# Mutating a nanobody against a DUF3243 protein

The target was a DUF3243 domain-containing protein from Clostridiales Family XVII. Incertae Sedis.

Target sequence: MAKGVPGSFRDLKSRTAEKLRKGENDVPEDVVEMGNSMLNAGVEPKSPQDRVAKRMWKNSGPREKEALAGMVTRMAKDDNEKS

Starting nanobody, numbered sequentially along the chain: EVQLVESGGGLVQPGGSLRLSCAASGFTFSSYGMSWVRQAPGKGLEWIGRITKSGTTYYNPSLKSLVTISRDNSKNTLYLQMNSLRAEDTATYYCARLVWIPSLDVPSYTPALDYWGQGTTVTVSS

Predicted complex (target, then binder):
Amino acid sequence: MAKGVPGSFRDLKSRTAEKLRKGENDVPEDVVEMGNSMLNAGVEPKSPQDRVAKRMWKNSGPREKEALAGMVTRMAKDDNEKS
Amino acid sequence: EVQLVESGGGLVQPGGSLRLSCAASGFTFSSYGMSWVRQAPGKGLEWIGRITKSGTTYYNPSLKSLVTISRDNSKNTLYLQMNSLRAEDTATYYCARLVWIPSLDVPSYTPALDYWGQGTTVTVSS
């Protein structure tokens, strides 16, 4: 819908994986920005996973969001390696 | 080769202000987060804060009201603005490049500072 705003947790992971494949640095901070943009844009959760992800993100402070973003980035890295 | 060169340090009176610069070369500055760290004489390192490649800032809570980090990607330069300086702010100030690396212990990424400047000294004294 909105440019640069993921539509789902799966979309966010896919974009994260692409950034890693491009060799981008600072990727977990991009995840923080994408997660915050989804909240600010009012993206509706489409699955149980999206509802859990949104609830976790909404209830997290900045340091917690960075930790979650690091884990999401690792998930995306692992997904790239499972081709 | 990655180089980070701090400048702008010197003697300043209590209550004064100072802006430090960090000139970056040897890498694509706009693609990296950056951090400021200081070390008071005889003390350990104290993290001041960091700025993401997109300009979002994070600060040490004890210093948040005193400092502002900014960057100018067109000049490959990182800045630290300091206000209301006190004697306890006397230190060597370093800039460092921030990278995120896979953690060895947990399924996550963790930040690290991989290249450091040589530092610029700020002395706050009457």

All structures and mutation effects described here were computed rather than measured by experiment.

## Y32T/T52N/Y109E

The first variant changed all three binding loops. In CDR1, Y32 hydrogen-bonded to target N25, and in CDR2, T52 rested against target E29. In CDR3, Y109 lay against target P28, T73, R74 and K77, with a backbone hydrogen bond to G70.

Predicted binding was far weaker than for the starting design, which remained the parent. The variant could not be placed reliably on the target. Putting a charge where an aromatic ring had packed may have been costly, but the three mutations' effects could not be separated.

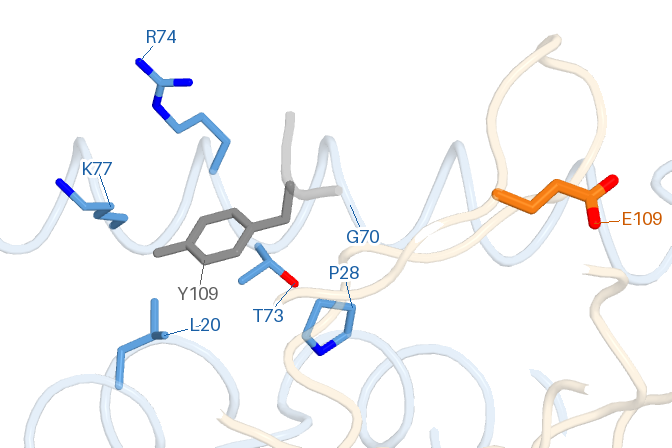
Y109E overlaid on the parent's pose, with the old side chain in gray, the new one in orange, and target residues including P28, T73, R74 and K77 in blue. The close-ups each come from a single predicted structure, whose polar contacts are dashed; some don't hold up in repeat predictions, and the text doesn't count them.

## K53R

K53 in CDR2 formed a salt bridge with target D30, touched D26 and hydrogen-bonded to the backbone of N25. Against the target, the arginine variant was predicted to perform worse than the parent, and it was dropped.

Its binding geometry was uncertain. Arginine keeps the positive charge but is longer and ends in a broad, flat group, so shape probably mattered here as well as charge.

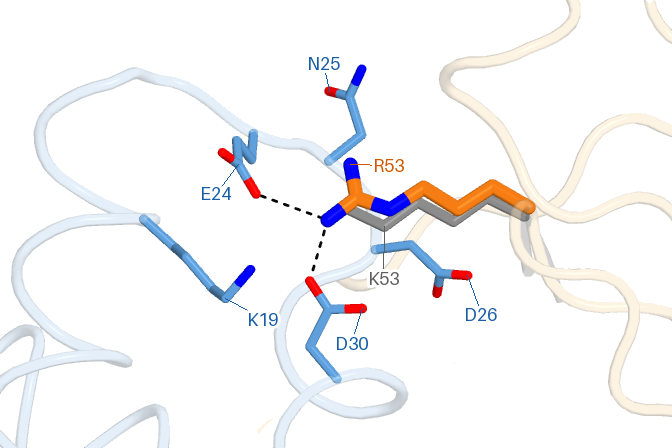
K53R with target residues including N25, D26 and D30.

## V106I

V106 in CDR3 hydrogen-bonded to target R74 through its backbone. The computed outcome of switching to isoleucine was essentially no change, and the parent stayed.

I106 made the same bond. A main-chain interaction would be expected to survive a small addition to the side chain.

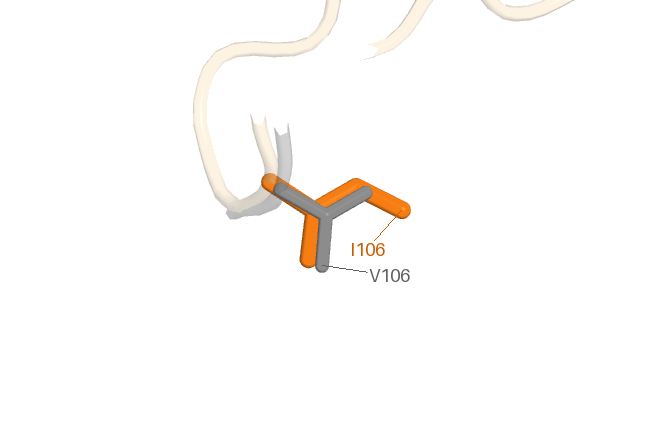
V106I, with no target residue close enough to be drawn.

## V106T

Threonine next replaced the same valine, putting a polar side chain of similar shape beside the backbone bond to target R74. This variant was predicted to bind about as tightly as the parent, and valine was retained.

The bond again persisted. Tolerance of both extra bulk and a hydroxyl suggested that this side chain had little to do with the target.

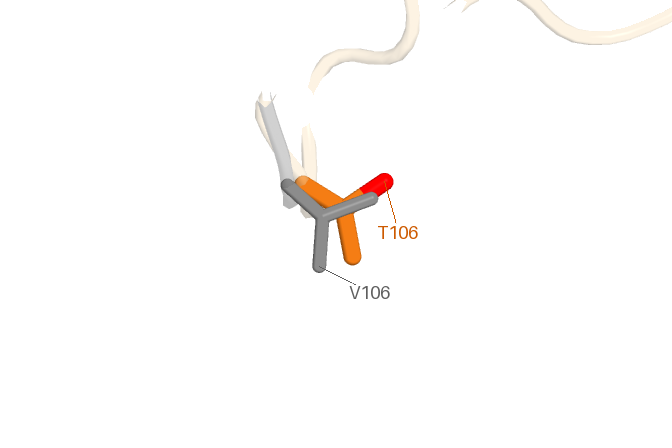
V106T, with no target residue near enough to show.

## Y109S

This mutation exchanged the CDR3 ring lying against target P28, T73, R74 and K77 for a small polar group. Modelled binding weakened sharply, so the parent kept its tyrosine.

No dependable pose emerged. Serine could in principle still make the backbone bond to target G70, but it is probably too short to cover the proline and the hydrocarbon stems of the arginine and lysine.

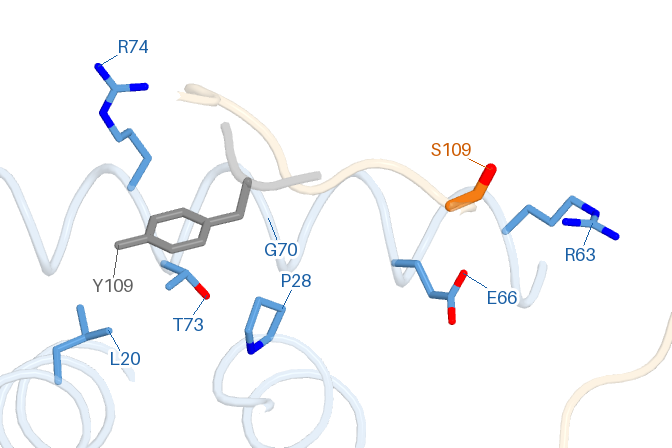
Y109S overlaid on the parent's pose, with target residues including P28, G70, T73 and R74.

## S31I/S54R/Y58N

S31 in CDR1 only grazed target N25 and D26. In CDR2, S54 hydrogen-bonded to target E33, and Y58 leaned on target E66. The triple variant was predicted to perform worse than the parent and was set aside.

Its contacts could not be established. Arginine near an acidic patch looks attractive, but any benefit may have been outweighed by poor fit or the loss of the Y58 ring. No single mutation could be blamed.

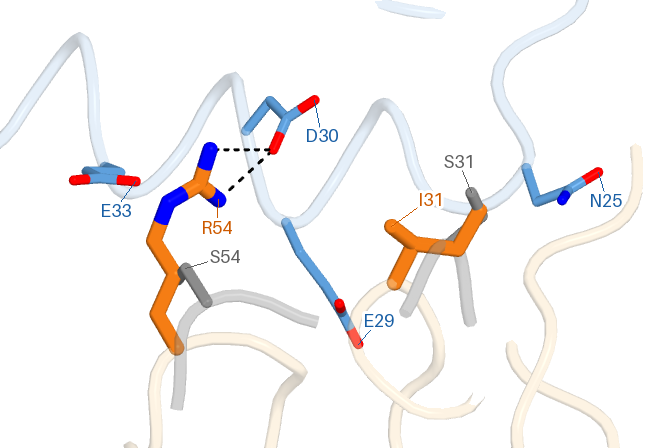
S54R and S31I with target N25, E29, D30 and E33.

## Y109M

A flexible, nonpolar side chain replaced the CDR3 tyrosine that contacted target P28, T73, R74 and K77. The predicted outcome for target engagement was an improvement, and this variant became the parent.

M109 kept the backbone bond to target G70 and nestled against G70, T73, R74 and K77. Elsewhere, binder P102 gained contact with target R74, while binder W100 lost its packing against target D26 and E29. Methionine may have followed this helix surface better than a rigid ring, while supplying the nonpolar bulk that serine lacked.

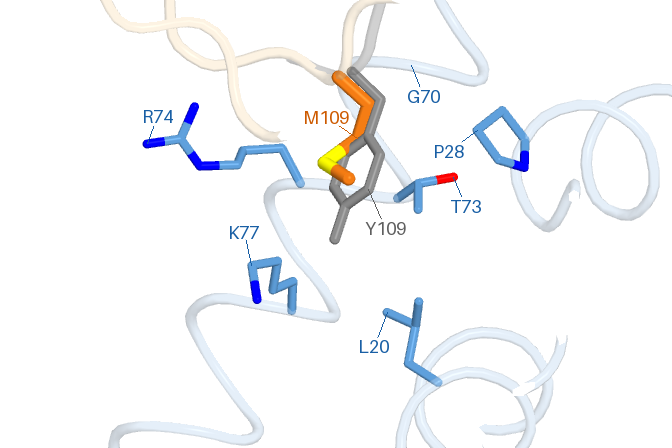
Y109M with target L20, P28, G70, T73, R74 and K77.

## S54Y

The small CDR2 serine that hydrogen-bonded to target E33 became a tyrosine. The resulting binder was predicted to be tighter than the parent, so S54Y was carried forward alongside Y109M.

Y54 lay across target E29 and E33 and hydrogen-bonded to D30. Tyrosine plausibly suited this acidic helix because its ring could cover the glutamate stems while its hydroxyl reached a carboxylate.

Other contacts shifted too. Binder G33 gained a backbone bond to target D26, and binder Y58 reached target P62 but lost a hydrogen bond to E29. At target D26, binder W100 traded a hydrogen bond for packing, and binder K53 lost a backbone bond.

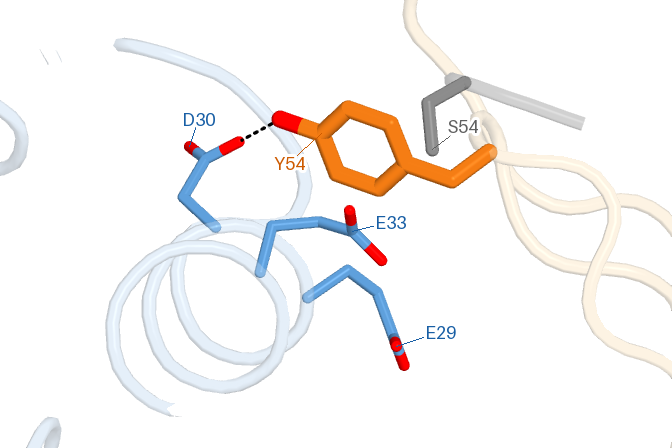
S54Y with target E29, D30 and E33.

## W100R/P102D/S108F

All three mutations fell in CDR3. W100 contacted target D26, P28, E29 and E66, and P102 sat against target R74 and K77. S108 touched target M71, hydrogen-bonded to its backbone, and used its own backbone to bond to target R74.

Computed binding fell far below the parent's, and the variant was discarded. It had no trustworthy pose, even though the new charges looked complementary to their surroundings. Lost packing or crowding by phenylalanine could each have contributed.

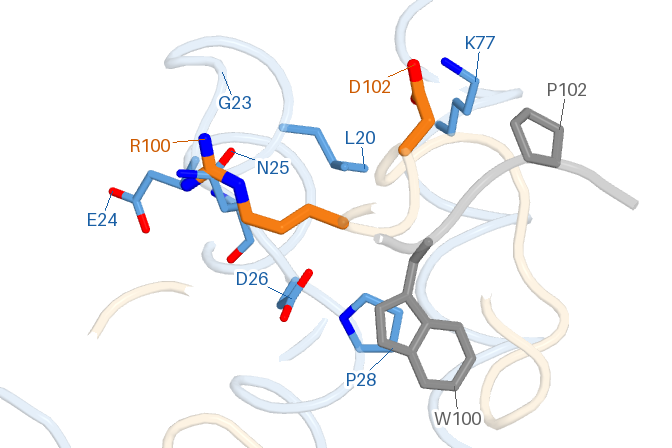
W100R and P102D overlaid on the parent's pose, with target residues including D26, P28 and K77.

## K53H

Histidine replaced the CDR2 lysine that paired with target D30, touched D26 and bonded to the N25 backbone. Against the target, this variant was predicted to perform far worse than the parent, and lysine stayed.

H53 still touched target D26 and made a backbone bond to it, but the N25 bond disappeared and the D30 salt bridge became a hydrogen bond. The recently gained contacts of binder G33 and Y58 also went, and binder W100 switched back to hydrogen bonding with target D26. Histidine is shorter and mostly neutral. Together with K53R, this suggested that the site preferred lysine's combination of charge, reach and slimness.

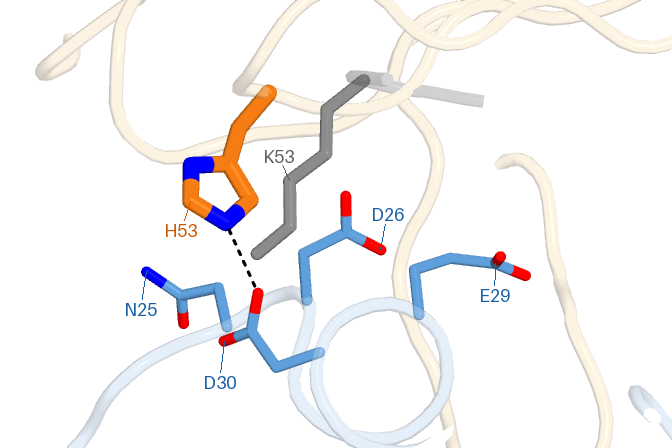
K53H with target N25, D26, E29 and D30.

## M109Y

In the current parent, M109 touched target P28, G70, T73, R74 and K77. The modelled outcome of restoring the original tyrosine was a loss, so methionine was kept.

Y109 preserved the backbone bond to target G70 but no longer packed against that residue, and binder P102 lost contact with target R74. This mirrored the earlier swap, supporting the idea that methionine let CDR3 sit more snugly on the helix.

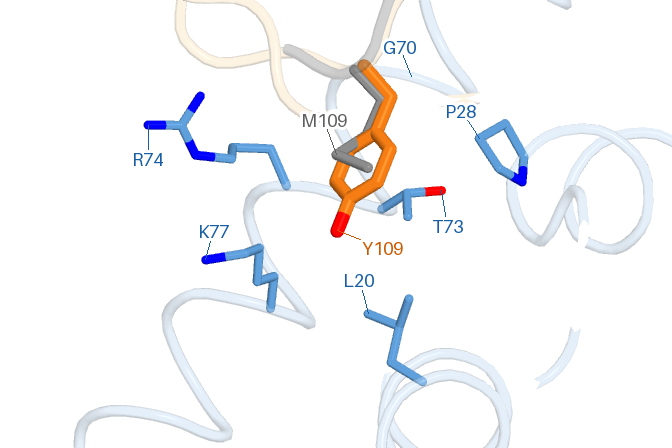
M109Y with target L20, P28, G70, T73, R74 and K77.

## R50S

R50 in CDR2 formed salt bridges with target E29 and E66. With serine there, the binder was predicted to be far looser than the parent, and the mutation was rejected.

The variant's position on the target was unresolved. Serine has neither the charge nor the length to link those glutamates, which likely explained the loss.

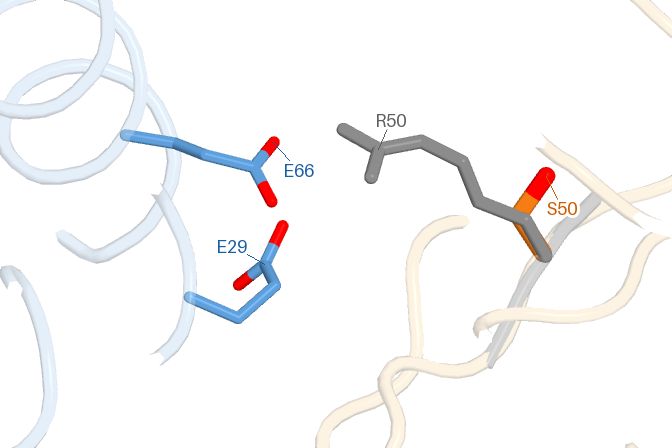
R50S overlaid on the parent's pose, with target E29 and E66.

## Y54F/P102L/M109L

Y54 in CDR2 covered target E29 and E33 and bonded to D30. In CDR3, P102 and M109 both met target R74 and K77, with M109 also reaching P28, G70 and T73. Predicted binding weakened greatly, and the parent stood.

There was no reliable pose to inspect. Phenylalanine lacks tyrosine's hydroxyl, removing proline frees the loop's backbone, and leucine branches where methionine does not. Any of these could have mattered, even though all the replacements were hydrophobic.

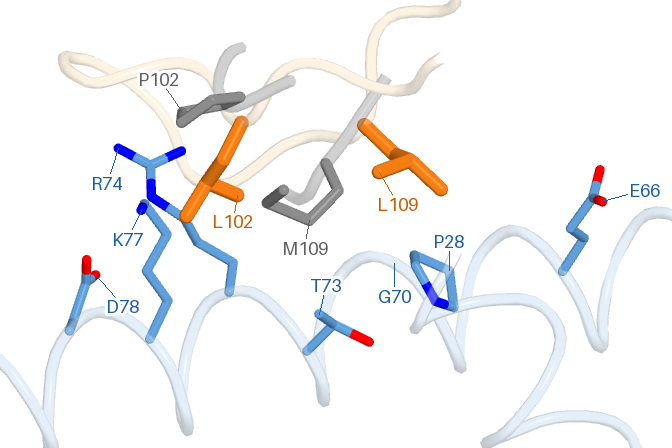
M109L and P102L overlaid on the parent's pose, with target residues including P28, G70, T73, R74 and K77.

## Y59F/L98V/S103D

Y59 in CDR2 had no consistent contact with the target. In CDR3, L98 just brushed target D26, and S103 made a backbone bond to target R74. The triple variant was predicted to perform better than the parent and took its place.

F59 still made no lasting contact, V98 lightly touched target D26 and E29, and D103 kept the backbone bond. At target E29, binder K53 gained a backbone bond while binder R50 lost its salt bridge. These contacts did not clearly explain the gain. Aspartate may have been attracted to the positive R74, but no salt bridge appeared there, and none of the mutations was tested alone.

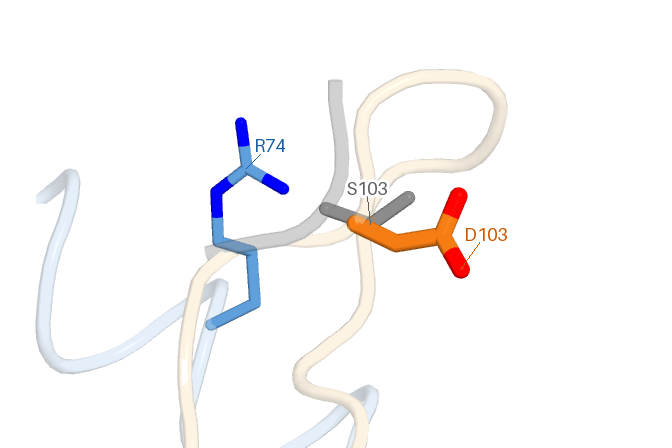
S103D with target R74.

## V106I

Isoleucine was tried again in the new parent, where V106 still bonded to target R74 through its backbone. The predicted effect on engagement was negligible, and the mutation was not kept.

The bond was preserved, again pointing to the main chain as the working part of this residue.

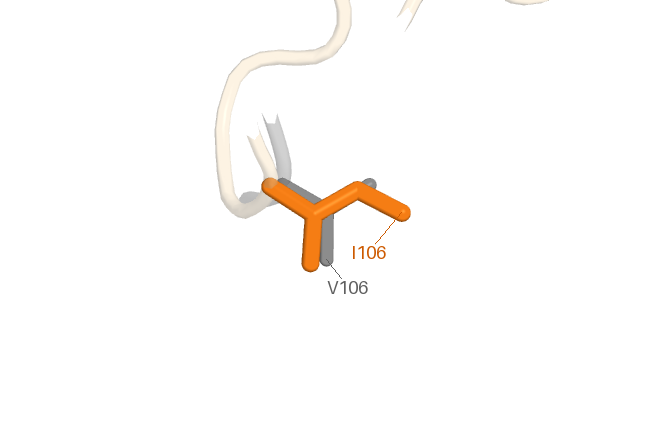
V106I, with no target residue within drawing range.

## I101T

I101 sat between W100 and P102 in CDR3 but had no stable target contact of its own. The threonine variant was expected to bind on par with the parent, which was left unchanged.

T101 did not engage the target either. At target E29, binder R50 regained its salt bridge and binder K53 lost its backbone bond, hinting that the two arrangements were about equally favorable.

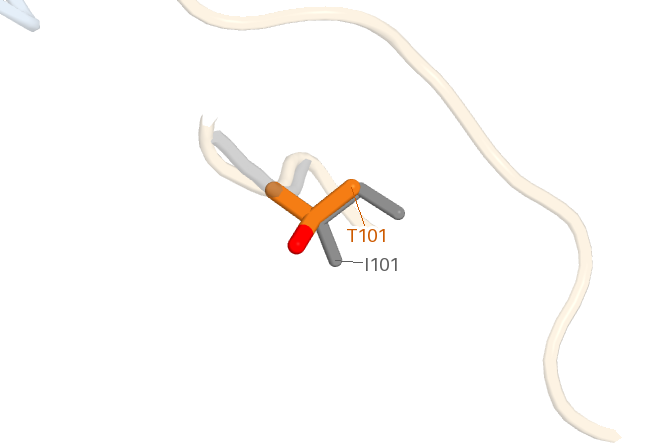
I101T, with no target residue close enough to appear.

## The final design

The best design carried S54Y/Y59F/L98V/S103D/Y109M. It was predicted to bind far better than the starting nanobody, with moderate confidence in the modelled interface.

Final sequence: EVQLVESGGGLVQPGGSLRLSCAASGFTFSSYGMSWVRQAPGKGLEWIGRITKYGTTYFNPSLKSLVTISRDNSKNTLYLQMNSLRAEDTATYYCARVVWIPDLDVPSMTPALDYWGQGTTVTVSS

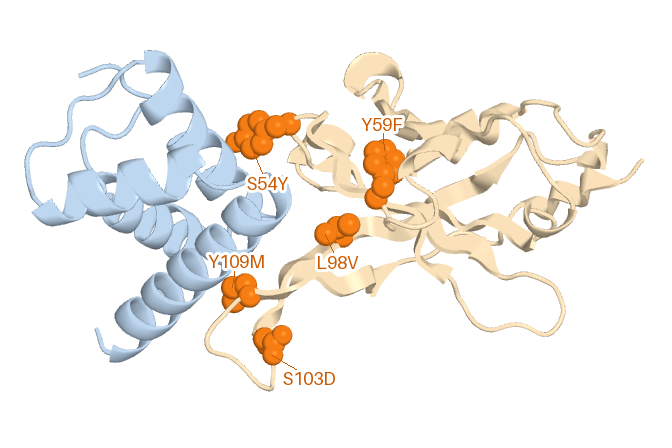
The whole final complex, with the target in pale blue, the binder in pale orange, and side chains that differ from the start as orange spheres.

## What this target wants from a binder

On the acidic surface formed by target D26, E29, D30, E33 and E66, the predictions favored well-placed positive charges and aromatic packing. That meant arginine at binder position 50, lysine specifically at 53, and tyrosine over serine at 54. Binder Y58 and W100 added aromatic contacts, and Y32 met target N25, although these were only mutated in combinations.

Along the target helix from G70 to K77, the predictions favored flexible, nonpolar methionine at binder position 109, with P102 packing nearby. The backbones of binder residues 103, 106 and 108 held target R74, so the loop's shape is probably worth preserving. Positions 101 and 106 tolerated the substitutions tried, while F59, V98 and D103 were supported only as a group.

The predictions argued against shrinking binder residue 50 or 109 to serine, and against replacing K53 with arginine or histidine. They also disfavored every variant that replaced several contacting side chains at once, even when the new charges looked complementary or the swaps looked mild.